Interviewer: The target is an HPr domain-containing protein from Planctomycetota: MAGSEPKVTRTVVVNNCEGVHARAATLIAELVRRFDSRVKLANHSDRVEGTDVLQILSLGAAQGEELVIEATGHDAEKVLEALARLFADSFAEN

The starting nanobody is: DVQLVESGGGLVQPGGSLRLSCAASESIFGISELAWYRQGPGEQRELVAVISSGGGAYYADSVKGRFTISRDNAKNMVYLLMSNLRPEDTAVYYCNRLHAGPWGQGTQVTVSS

In silico complex, binder last:
Amino acid sequence: MAGSEPKVTRTVVVNNCEGVHARAATLIAELVRRFDSRVKLANHSDRVEGTDVLQILSLGAAQGEELVIEATGHDAEKVLEALARLFADSFAEN
Amino acid sequence: DVQLVESGGGLVQPGGSLRLSCAASESIFGISELAWYRQGPGEQRELVAVISSGGGAYYADSVKGRFTISRDNAKNMVYLLMSNLRPEDTAVYYCNRLHAGPWGQGTQVTVSS
């Protein structure tokens, strides 16, 4: 069996009324880039790279929708926790 | 609601350039994200570029470094400058608000030698 970095997942909910628009997508990508783990975001039909703003935008994630965040790497748990906080904080939007 | 009409398409040789225009029926000042999409023969429509109200621009990997999206709020225009065109860029190009419908007729771009 191949020794590999752990893969962890978490479901988040989009809470802000504008959804995952350009600023939110940029914050996600910038946050992910601070960690070594590879991150993907997924909805019911697509999986995209968490470092690619345009791909994140293509998900069309609106308020109330769920996304699954997948992370692989030595700091996978940490990046998932940071992303969960970012989503829970509605991308620091009032 | 705002109507967006695409123009500027045509036949161009590989390596060539085209500038697409998108004219809005109303002010685009308050529209947070405007986008260009494209749909090749038998393919699904795909997002190509997005420009935010603050001027931030985002591109699909397939067009990065070759395409430039811009907006002119005073003229209610969105543009897509396409350079170093390739046959795989052949498609009908559409302009719209990000994730909005309905779609206009688009403008055909054909890259062929």

How does it sit?

Designer: Every structure and binding effect here is predicted by computer, not measured. Numbering runs sequentially along each chain, without an antibody scheme. The binder's framework L47, CDR2 V50 and CDR3 L98 cover the target's helical L54, L57 and S58. Binder Y58 rests on target A22, V53 and L54 and hydrogen-bonds to T26. Binder E33, in CDR1, and H99, in CDR3, hydrogen-bond to the target backbone at A22 and L57 respectively. Binder D61 lies near a like charge, target D52.

Interviewer: The first candidate has Y58F, Y59M and H99V. What do those residues touch?

Designer: Besides the contacts just described, Y59 grazes target L54, and H99 meets target S58 and G60. The candidate is a far poorer predicted binder, with no reliable pose. Valine's side chain cannot hydrogen-bond, which may matter.

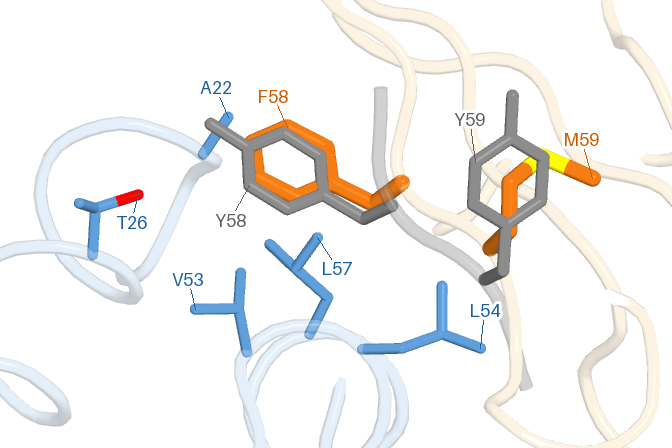
Y58F and Y59M near target T26, V53 and L54, with old side chains gray, new ones orange and target residues blue. These views use one predicted model apiece and draw its polar contacts as dashes; a bond that most other predictions lack is treated as absent in the text.

Interviewer: What about Y58L, Y59W and L98N?

Designer: Both tyrosines reach target L54, and L98 lies against target L57. The set is predicted to be very damaging, and the placement becomes uncertain. Polar asparagine may suit that leucine neighbor badly.

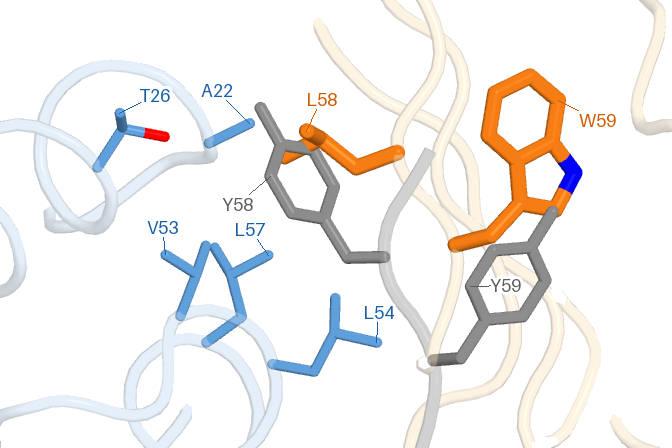
Y58L and Y59W near target A22, V53 and L54.

Interviewer: And S32A, E33D and Y58F?

Designer: S32 has no lasting contact, E33 touches target H21 and A22, and Y58 bonds to target T26. This is a better predicted binder and becomes the running best. The shorter D33 keeps the A22 backbone bond but leaves H21. F58 keeps V53 and L54 while losing A22 and T26, so the hydroxyl appears dispensable. Binder A32 makes no steady contact, and H99 leaves target S58. These losses don't explain the gain, and no replacement can be credited alone.

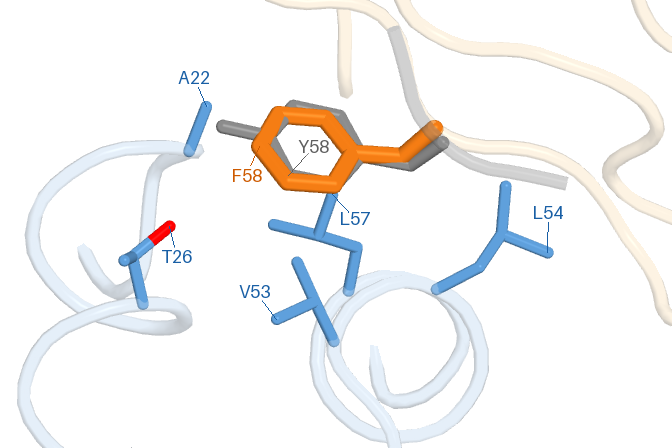
Y58F beside target A22, T26, V53 and L54.

Interviewer: From there, V50Y, L98I and H99K?

Designer: V50 and L98 share target L57, V50 also meets L54, and H99 touches target G60. Predicted binding is much poorer, without a dependable pose. Tyrosine may be too bulky for valine's place.

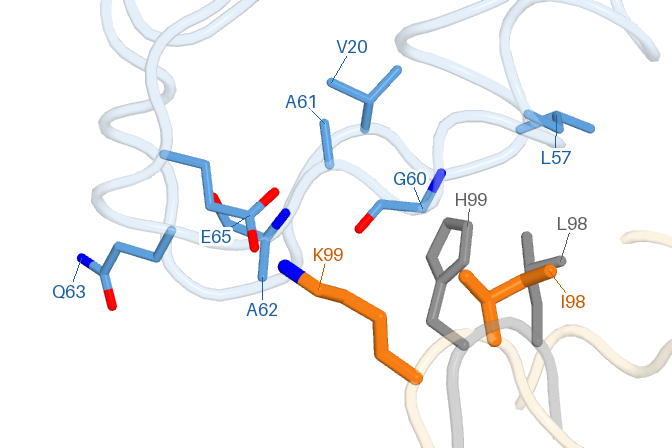
H99K and L98I, overlaid on the earlier pose, near target L57 and G60.

Interviewer: How about D33R, S52R and F58G?

Designer: D33 bonds to target A22, S52 skims it, and F58 covers target V53 and L54. These are predicted to be severely damaging, leaving no trustworthy pose. Arginine cannot accept a hydrogen bond as aspartate does, and glycine removes the ring; either could contribute.

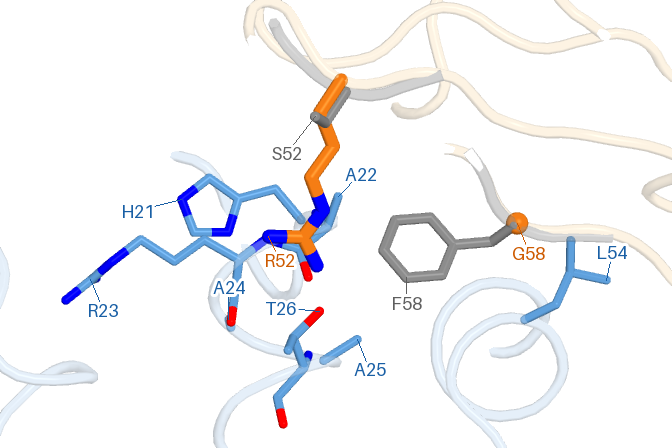
F58G and S52R, overlaid on the earlier pose, near target A22 and L54.

Interviewer: V50Y with S52Y and Y59G?

Designer: V50 sits on target L54 and L57, while S52 and Y59 brush A22 and L54 respectively. The result is a far poorer predicted binder with uncertain placement. Two new rings may crowd the interface.

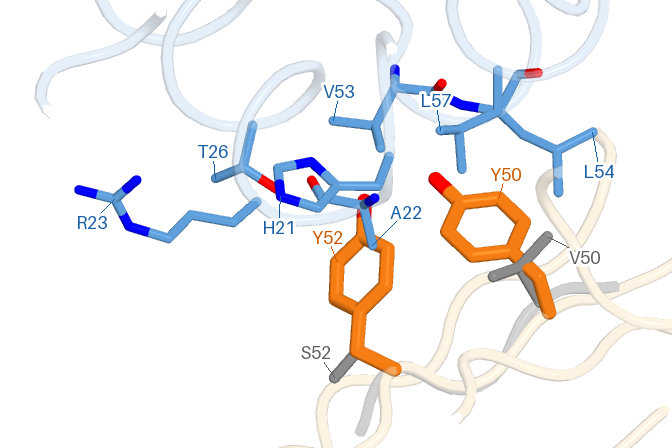
V50Y and S52Y, overlaid on the earlier pose, near target A22, L54 and L57.

Interviewer: What happens with D33T, F58L and Y59S?

Designer: D33 holds target A22, F58 covers V53 and L54, and Y59 grazes L54. The prediction is heavy damage and no clear pose. Leucine stays hydrophobic but may not substitute for a flat ring.

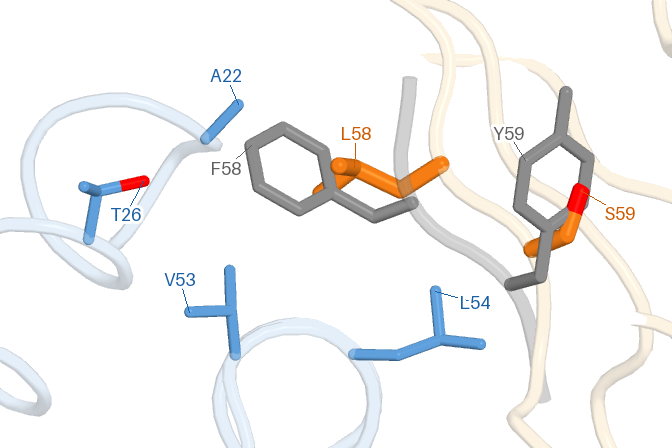
F58L and Y59S near target V53 and L54.

Interviewer: And D33Q, F58I and H99W?

Designer: The originals meet target A22, the V53/L54 pair and G60, respectively. This candidate is a much poorer predicted binder, with no settled pose. Three contact points change at once, obscuring the cause.

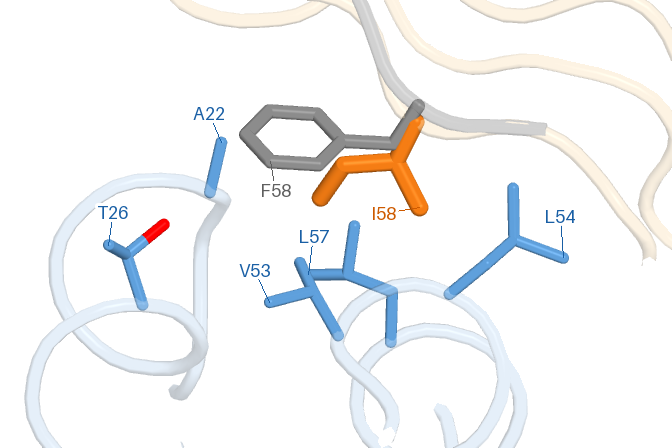
F58I, overlaid on the earlier pose, near target V53 and L54.

Interviewer: Suppose D33E and F58Y restore the starting residues, alongside H99K?

Designer: D33 touches target A22, F58 touches V53 and L54, and H99 touches G60. The combination is predicted to be highly damaging. E33 regains target H21 and keeps the A22 bond, but Y58 holds only V53, and K99 merely brushes target E18, G19, V20 and A61. Lysine may seat less well than histidine, though the reversions could also cost something.

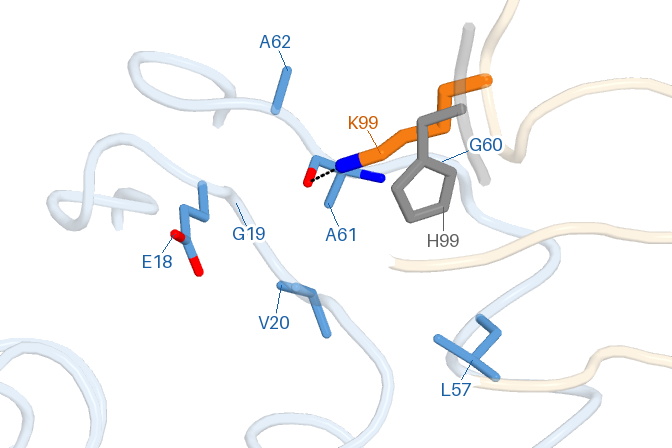
H99K near target E18, G19, V20 and A61.

Interviewer: What of D33Y, F58Y and Y59V?

Designer: D33 bonds to target A22, and both aromatics reach target L54. Predicted binding is far poorer, and no credible pose emerges. The starting design accommodates Y58, so suspicion leans toward the other two replacements.

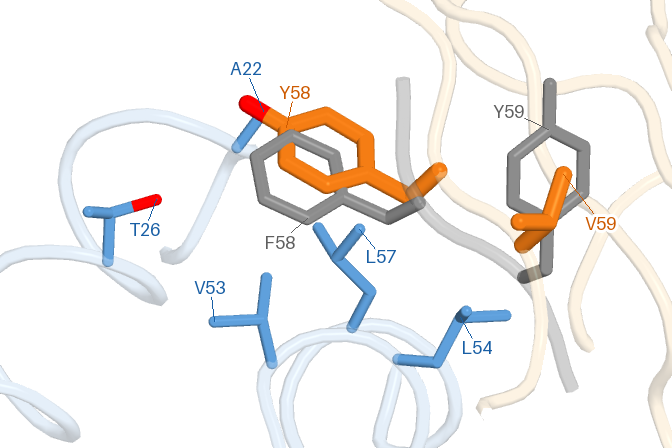
F58Y and Y59V near target T26, V53 and L54.

Interviewer: Then S52D, G56R and F58D?

Designer: S52 skims target A22, G56 has no steady partner, and F58 covers target V53 and L54. It is a poorer predicted binder. Binder D52 still skims A22, and R56 lies against target T26 and hydrogen-bonds to it. However, D58 keeps only V53, and binder L47 loses target S58. Putting a charge on a hydrophobic patch plausibly outweighs the new bond.

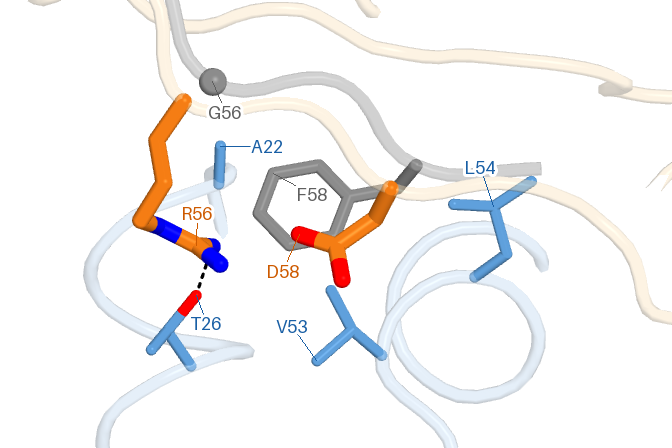
F58D and G56R near target T26, V53 and L54.

Interviewer: D33N, S52I and F58L?

Designer: D33 and S52 adjoin target A22, and F58 rests on V53 and L54. These are predicted to be very damaging, with the pose unresolved. Asparagine keeps aspartate's size but not its charge; that or the lost ring might matter.

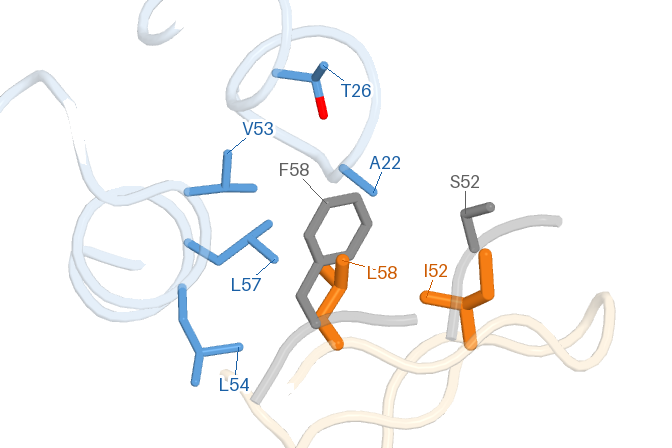
F58L and S52I near target A22, V53 and L54.

Interviewer: How do S52T, Y59E and H99N fare?

Designer: S52 and Y59 lightly touch target A22 and L54, and H99 meets G60. They give a far poorer predicted binder that cannot be reliably placed. Positions 33 and 58 are intact, so the surrounding residues appear to matter too.

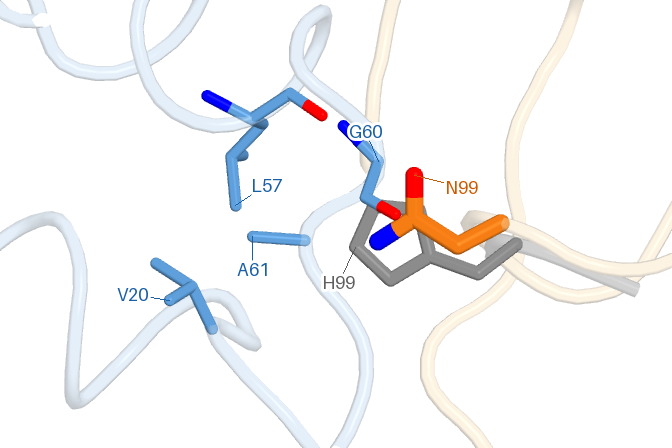
H99N, overlaid on the earlier pose, near target L57 and G60.

Interviewer: And S52D, S53G and G56R?

Designer: Of these CDR2 residues, only S52 makes even light contact, with target A22. The set is predicted to be advantageous and becomes the running best. Binder D52 grazes A22, G53 has no steady contact, and R56 brushes target T26 and E30. Arginine may complement E30's charge, and glycine may ease the loop's turn, but neither effect is isolated. The earlier candidate sharing S52D and G56R had F58D instead of S53G, which suggests keeping the ring helps.

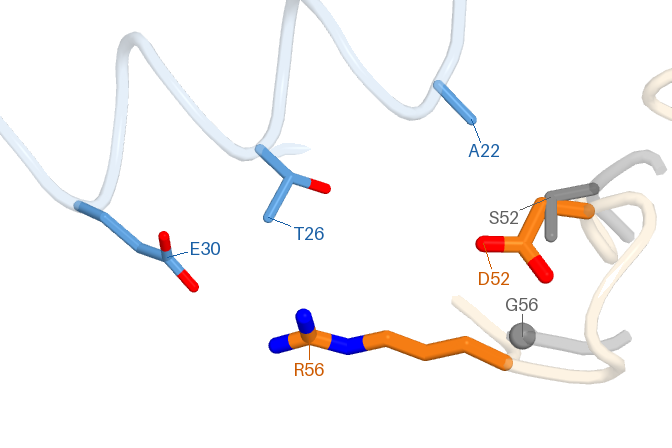
G56R and S52D near target A22, T26 and E30.

Interviewer: On that design, D33Y, D52L and L98V?

Designer: Both binder aspartates adjoin target A22, and L98 contacts L57. Large damage is predicted, with no convincing pose. Tyrosine may overfill position 33, and valine may fall short of L57.

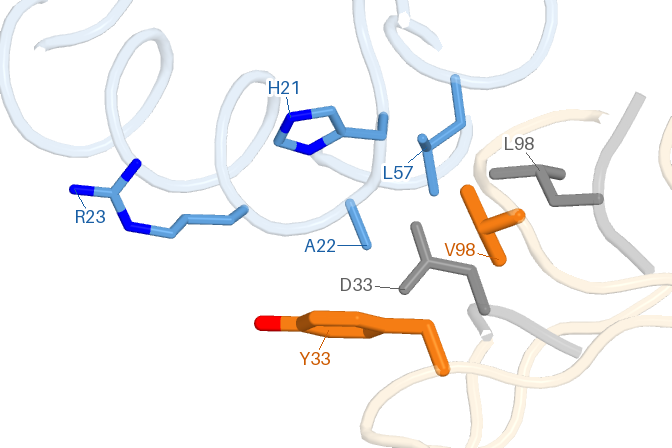
D33Y and L98V near target A22 and L57.

Interviewer: What about D33T, V50I and L98F?

Designer: D33 bonds to target A22, while V50 and L98 flank target L57. This is a much poorer predicted binder, its placement doubtful. Larger hydrophobic residues may crowd L57, though the carboxylate is also gone.

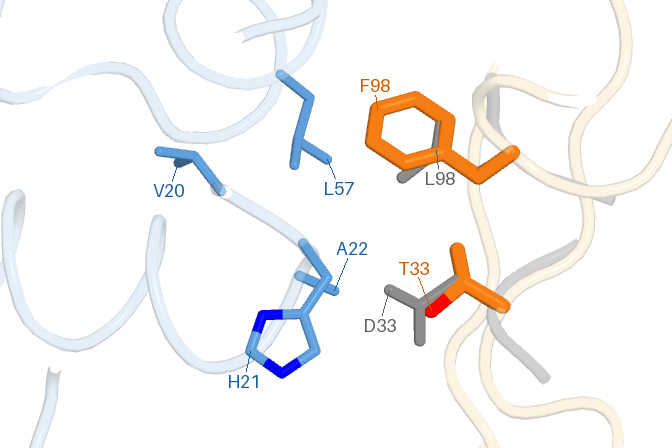
L98F and D33T, overlaid on the earlier pose, near target A22 and L57.

Interviewer: And D33W, V50M and R56T?

Designer: D33 holds target A22, V50 covers L54 and L57, and R56 brushes T26 and E30. They are predicted to be severely damaging, and no firm pose results. Tryptophan's bulk near the target backbone is one possible cause.

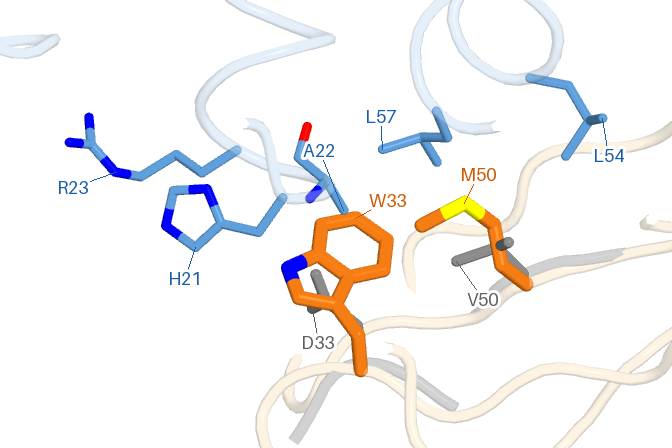
V50M and D33W, overlaid on the earlier pose, near target A22, L54 and L57.

Interviewer: Which design is best overall?

Designer: The one carrying S32A, E33D, S52D, S53G, G56R and Y58F: DVQLVESGGGLVQPGGSLRLSCAASESIFGIADLAWYRQGPGEQRELVAVIDGGGRAFYADSVKGRFTISRDNAKNMVYLLMSNLRPEDTAVYYCNRLHAGPWGQGTQVTVSS

It is a far better predicted binder than the start, although confidence in its interface is only moderate.

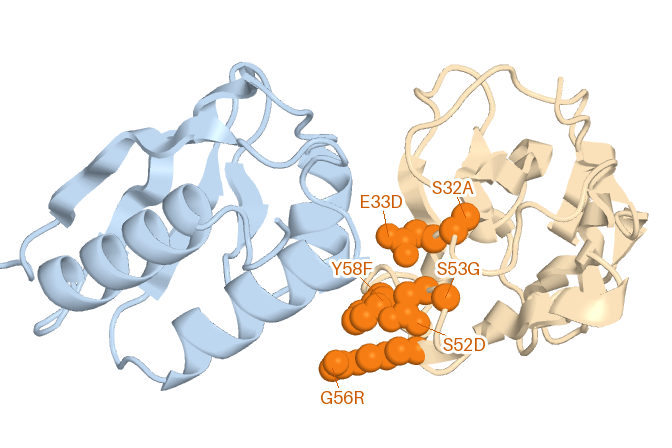
The final complex, with the target pale blue, the binder pale orange and side chains differing from the start as orange spheres.

Interviewer: So what does this target want?

Designer: The predictions favor hydrophobic cover for its V53, L54 and L57, supplied by binder L47, V50, L98 and an aromatic ring at 58, phenylalanine in the best design. They favor a small acid at binder 33, bonding to the target's A22 backbone, and histidine at 99, bonding to its L57 backbone. Binder D52, G53 and R56 are favored as a group.

They disfavor candidates that lose the acid at 33 or the ring at 58, enlarge V50, or replace Y59, L98 or H99. Because replacements always come in combination, these cautions are not verdicts on single residues. The like-charge pairing of binder D61 and target D52 remains, and its removal is untested.